# Side-chain substitutions in a minibinder against a DUF4180 protein

The surface covered by the binder comprised several β-strands, a helical region and the adjoining loops of a DUF4180 domain-containing protein from Bacteroidota. The 77-residue minibinder met it with a strand, which paired with the target's backbone, and two helices.

Target sequence: MKIEAHNINDTNIAEVISEANVINKVEDGIDLLGNLYYQGFDRIIIYEKNITPVFFDLKTGIAGEILQKFSNYRVQLAIVGDFSKYNSKSLNNFIY

Starting binder sequence: MRRRRLAVIFAHPEDDGRIVLRLVELDDDGISAEEVRRRVIEGLINPTDGDSIELPPDASPEDINRAFEALLRRASQ

A model of the two together, with the target as the first chain:
């Protein structure tokens, strides 16, 4: 995992660059947030390809837990990717 | 026409603790990775009004999840 820093008009943005998943569970998102917050970043860019698909399965609650922590730290998050594959039907892949 | 639908979901906490979730589509013909990055960075610096869902400061993780689901449905259309 590599962090590319973008510093513009006193705004410190961390772009997370990885070939593997960076967030697989709630703790991963919270740890990333805390680490980057401690380094002085207040805006974080993460790519959808580096986030476990179950993050986008709303029954898991992972997104809500992580996003609440970002709000508590007043850190903005941008998730970039193709979200057309995450509909309510994606849950059915586990059962049928 | 391109079939890939690139987008950004922003989570923007407000000074009063409210959370704004925003969806911005980036699906332009031939958009480069560099241009995508530029637009994402611009959106983080200068958030614009748009397709958004606002949550109160005491929103539970479940409330946030429900709002996030609503945005994902719009992005999959």
């Amino acid at each position: 995992m590599k962090i590319e820093a973008h510093n513009i008009n006193d705004t410190n943005i961390a772009e997370v660059i990885s070939e593997a998943n960076v967030i697989n569970k709630v703790e991963d998102g919270i740890d990333l947030l805390g680490n980057l917050y401690y380094q002085g970043f207040d805006r974080i860019i993460i790519y959808e390809k580096n986030i476990t698909p179950v993050f986008f399965d709303l029954k898991t609650g992972i997104a809500g837990e992580i996003l609440q922590k970002f709000s508590n730290y007043r850190v903005q998050l941008a998730i970039v990717g193709d979200f057309s594959k995450y509909n309510s039907k994606s849950l059915n892949n586990f059962i049928y | 026409m391109r079939r890939r639908r690139l987008a950004v979901i922003f989570a923007h906490p407000e000074d009063d603790g409210r959370i704004v979730l925003r969806l911005v589509e980036l699906d332009d013909d031939g958009i480069s990775a560099e241009e995508v990055r530029r637009r994402v960075i611009e959106g983080l610096i200068n958030p614009t009004d748009g397709d958004s869902i606002e949550l109160p400061p005491d929103a539970s993780p479940e409330d946030i999840n429900r709002a996030f689901e609503a945005l994902l449905r719009r992005a999959s259309q």

All structures and effects described here were computed, and none was confirmed by experiment. Each round tested one binder substitution against the baseline, the best design up to that point.

## 1. F68Y

Round 1 evaluated F68Y, and the resulting binder was predicted to be far looser than the baseline. In the binder's second helix, F68 had nestled among target F55, F56, A63 and L67. Tyrosine kept only F56 of these and touched L58 instead, while binder N65 lost its hydrogen bond to the L58 backbone. The added hydroxyl was probably hard to accommodate in this nonpolar pocket.

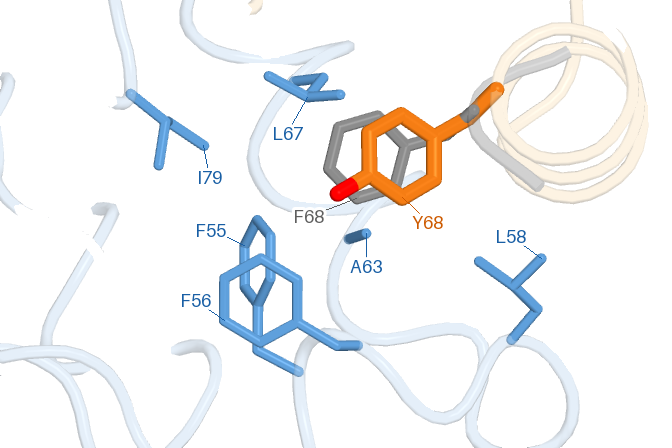
F68Y, with the old side chain in gray, the new one in orange and target F55, F56, L58, A63, L67 and I79 in blue. Here and below, any dashes link polar atoms that lie close in one sampled model; the text follows the consensus of the predictions, so the two can differ.

## 2. R4Q

With R4Q, predicted binding deteriorated. Glutamine in this N-terminal loop lay against target D82, which arginine had only grazed, but binder V8, P13 and L44 lost contacts with target A78, S71 and I13, respectively. Removing a positive charge near an aspartate may also have contributed.

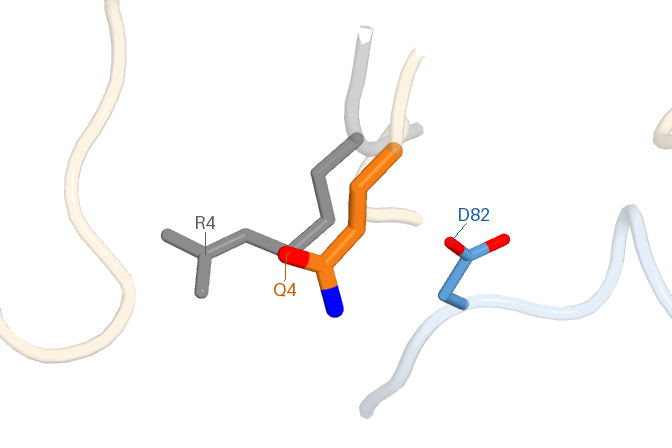
R4Q beside target D82.

## 3. L44A

For the L44A variant, the computed affinity declined. From the first helix, L44 had contacted target I13, R43, I45 and A78, and formed a backbone hydrogen bond to R43. Alanine made no lasting contact, and binder V40 and I45 also lost their partners, suggesting that leucine helped seat this helix on the target's strands.

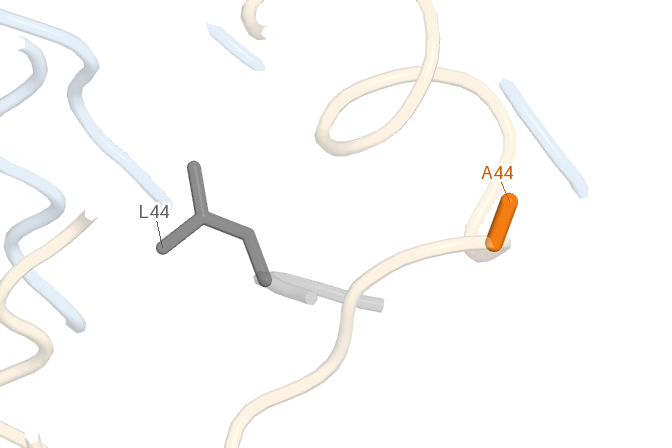
L44A, with the old binder superimposed on the new pose and no target residue near enough to draw.

## 4. I19N

The I19N variant was expected to bind less strongly. Both side chains touched target S71 from the binder's second strand, but with asparagine, binder P13 no longer did. Isoleucine may have supported the local packing better than a polar amide could.

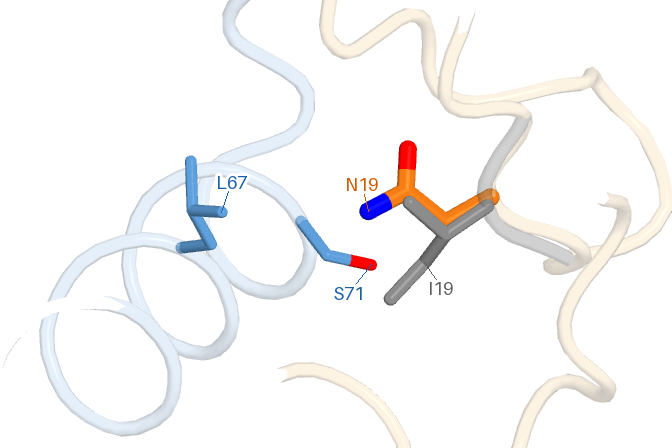
I19N near target L67 and S71.

## 5. E69I

As a result of E69I, predicted affinity was gained. Glutamate in the second helix had scarcely reached target L58, whereas isoleucine rested against both F56 and L58. Binder F68 and L72 also gained target I79 and Y86, respectively, although some contacts near the start of the helix disappeared. Replacing a charge with a hydrocarbon probably suited this hydrophobic patch. E69I was carried into the baseline.

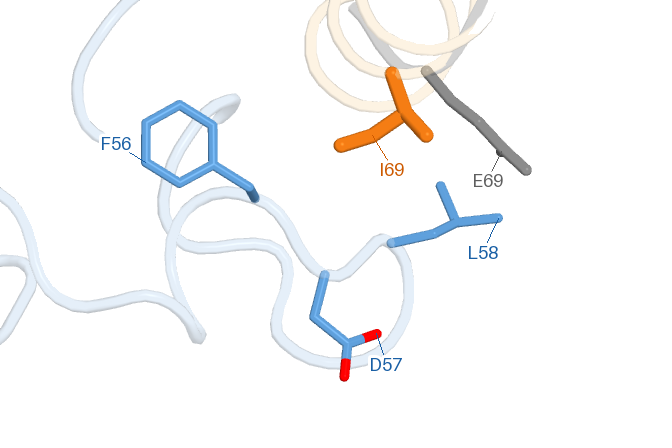
E69I with target F56, D57 and L58.

## 6. I41T

Round 6 evaluated I41T, and the resulting binder was modelled as about as tight as the baseline. In the first helix, isoleucine had touched target H6 and I13; threonine retained only I13, while binder I45 picked up target T11. A smaller β-branched residue apparently sufficed, but the baseline kept isoleucine.

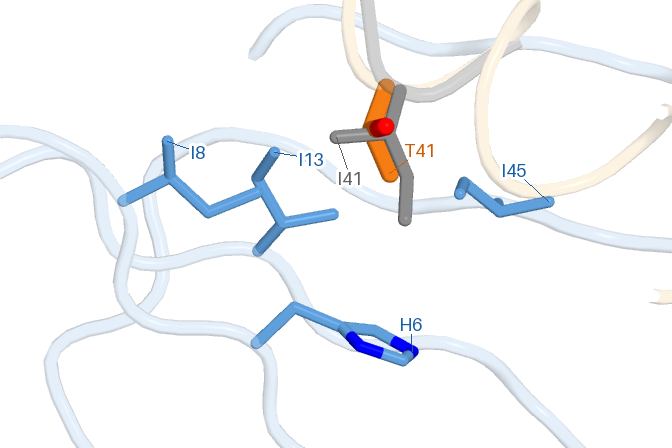
I41T among target H6, I8, I13 and I45.

## 7. V40F

With V40F, predicted binding deteriorated sharply. Valine in the first helix had fitted against target I45 and V80, and phenylalanine retained only V80. The backbone hydrogen bonds from binder A7 to target G81 and from binder I9 to target I79 were lost, suggesting that the bulky ring pried the paired strands apart.

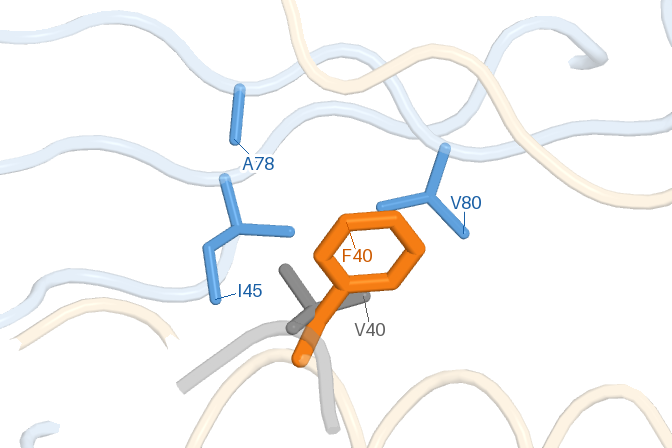
V40F facing target I45, A78 and V80.

## 8. V36W

For the V36W variant, the computed affinity declined steeply. Valine in the first helix had merely brushed target V80, tryptophan found no stable partner, and binder L72 lost target Y86. These modest contact changes did not explain so large an effect, though the indole may have been too big for the site.

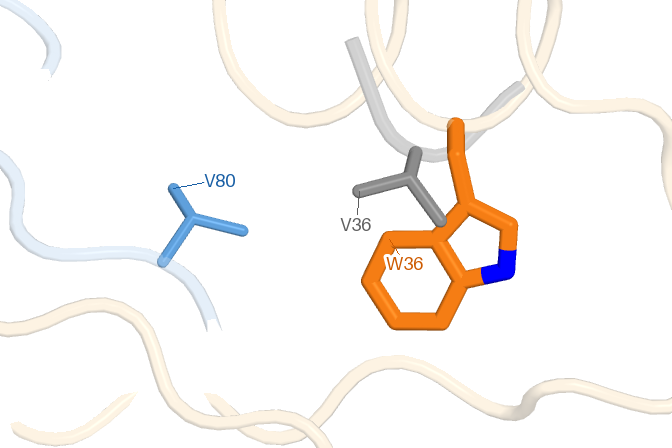
V36W near target V80.

## 9. A11H

The A11H variant was expected to bind about as strongly as the baseline. Alanine in the first strand had contributed a backbone hydrogen bond with target L77. Histidine preserved it, contacted target L67, F70 and S71, and hydrogen-bonded to S71 and the L67 backbone. The cost of burying a polar ring may have offset these additions, and the substitution was not retained.

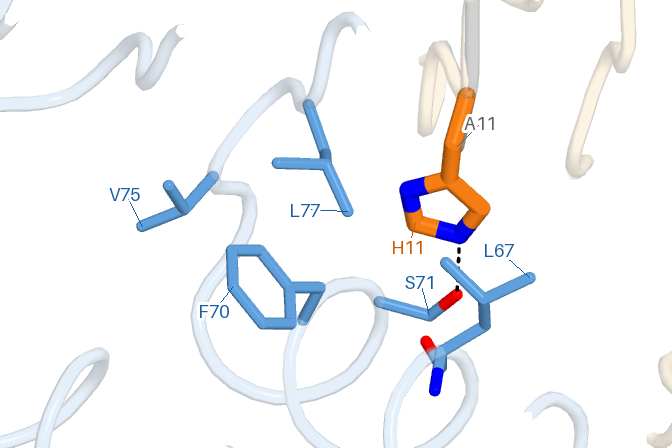
A11H among target L67, F70, S71, V75 and L77.

## 10. F10L

As a result of F10L, predicted affinity was lost. Leucine in the first strand still touched target A78, as phenylalanine had, but binder P13 lost target S71 and V75, and binder L72 lost Y86. The aromatic ring may have helped position the strand.

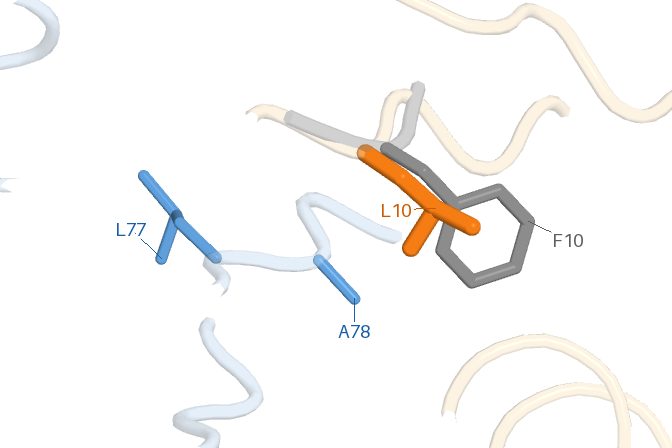
F10L beside target L77 and A78.

## 11. V40K

Round 11 evaluated V40K, and the resulting binder was predicted to be much looser than the baseline. Lysine held neither of valine's target partners, I45 and V80, and binder V8, I9 and F10 each lost a nonpolar contact. Together with round 7, this suggested a confined hydrophobic site that suited neither a long charged chain nor a large ring.

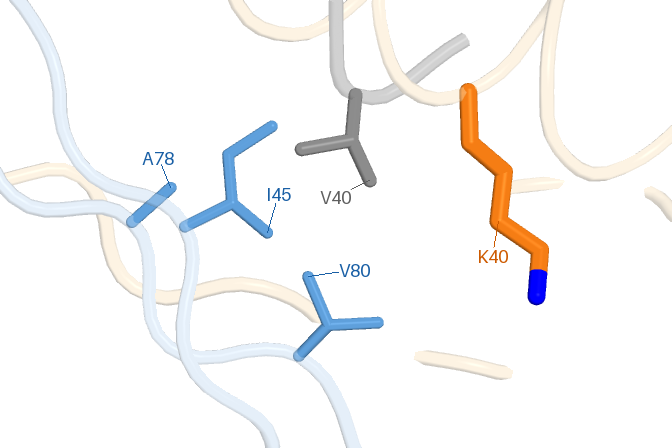
V40K with target I45, A78 and V80.

## 12. I45A

With I45A, modelled binding deteriorated. The binder's I45, in the first helix, had covered target I8 and I13, whereas alanine only skimmed I8, N9 and T11. A methyl group was probably too short to bury those two isoleucines.

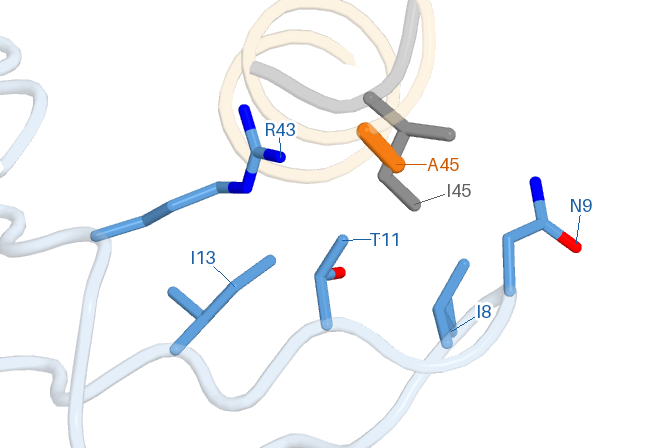
I45A near target I8, N9, T11, I13 and R43.

## 13. A11L

For the A11L variant, the computed affinity improved. Leucine kept alanine's backbone hydrogen bond with target L77 and added side-chain packing against L67, F70 and L77. Histidine had reached much the same pocket without a predicted benefit, so the gain probably came from filling it with a nonpolar group. A11L joined E69I in the baseline.

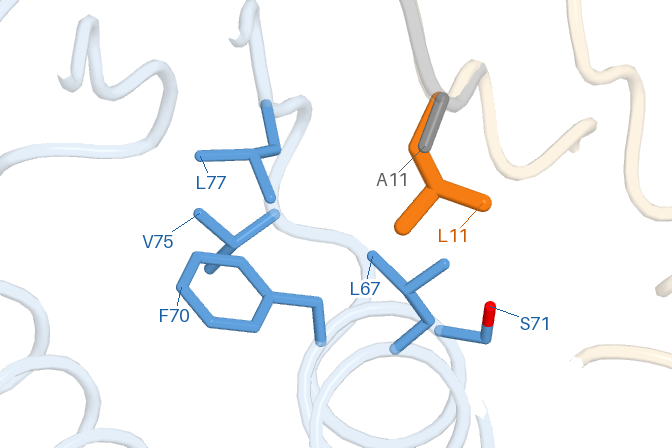
A11L among target L67, F70, S71, V75 and L77.

## 14. E14K

The E14K variant was expected to bind about as strongly as the baseline. Glutamate in the first strand had made only glancing contact with target R74, and the lysine variant formed a backbone hydrogen bond to it. The side-chain charge appeared to matter little, and the baseline kept glutamate.

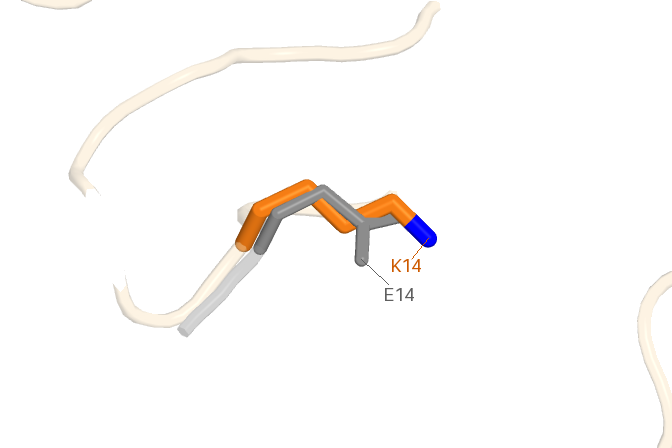
E14K, with no target residue near enough to draw.

## 15. L44Q

As a result of L44Q, much predicted affinity was lost. Like alanine, glutamine maintained none of leucine's contacts with target I13, R43, I45 and A78. Binder V8, L11 and V40 also lost packing against the target's strands. The site therefore seemed to require hydrophobic character as well as length.

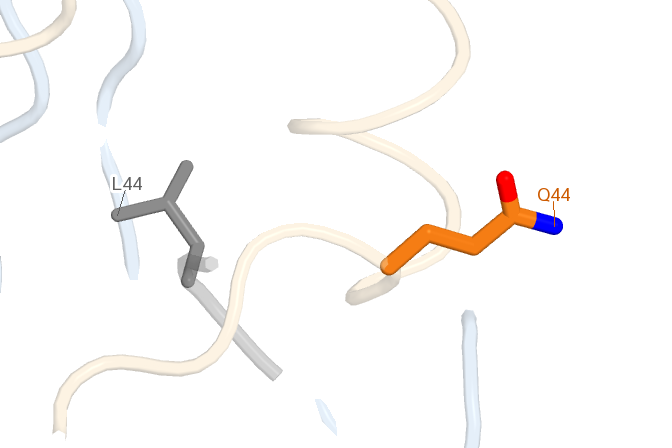
L44Q, with the old binder superimposed on the new pose and no target residue near enough to draw.

## 16. I69W

Round 16 evaluated I69W, and the resulting binder was predicted to be about as tight as the baseline. Tryptophan kept isoleucine's contact with target L58 but not F56, and binder L11 lost its packing against target L77. The position apparently accepted a larger hydrophobic group without profiting from it, and isoleucine stayed.

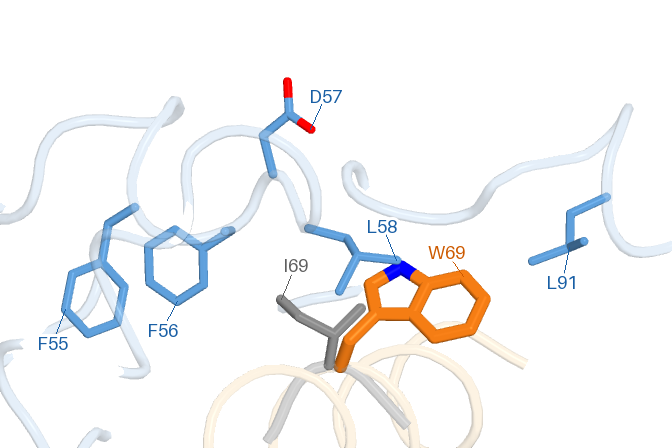
I69W with target F55, F56, D57, L58 and L91.

## 17. Q77Y

With Q77Y, predicted binding deteriorated. The C-terminal glutamine had lightly touched target N87, and tyrosine made no persistent contact. The contacts offered no clear reason for the decline.

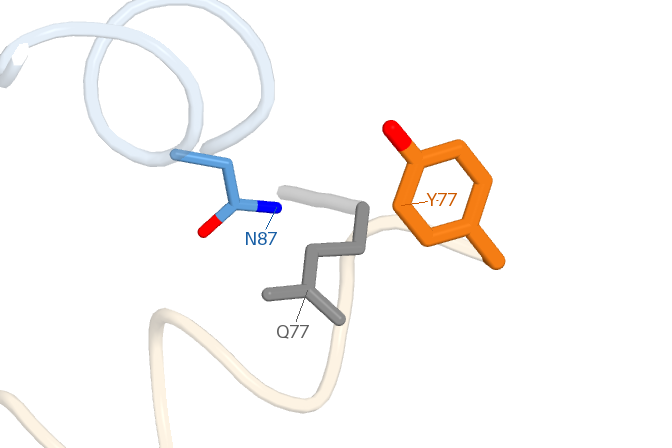
Q77Y near target N87.

## Final design and the target's preferences

The best design carried A11L + E69I. It was predicted to bind far better than the starting design, with a confidently modelled interface.

Final binder sequence: MRRRRLAVIFLHPEDDGRIVLRLVELDDDGISAEEVRRRVIEGLINPTDGDSIELPPDASPEDINRAFIALLRRASQ

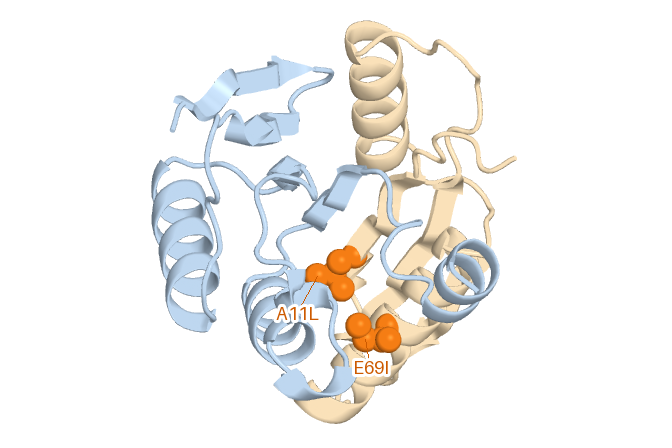
The final complex, with the target in pale blue, the binder in pale orange and the side chains changed by A11L + E69I as orange spheres.

The predictions favored an intact strand pairing, from binder positions 7, 9 and 11 to target G81, I79 and L77, flanked by closely fitted nonpolar side chains. Along that strand, they favored phenylalanine at position 10 and leucine at 11, the latter filling the pocket of target L67, F70 and L77. In the first helix, they favored compact valines at 36 and 40, leucine at 44 and isoleucine at 45, over target I8, I13, I45, A78 and V80. In the second helix, they favored phenylalanine at 68 and a hydrophobic residue at 69, isoleucine or tryptophan, for the patch around target F56 and L58.

Binder positions 14 and 41 tolerated the substitutions tried, whereas R4, I19 and Q77 were better left unchanged. The models argued against bulky rings at 36 and 40, truncation to alanine at 44 and 45, and above all polar or charged groups at 40, 44 and 68.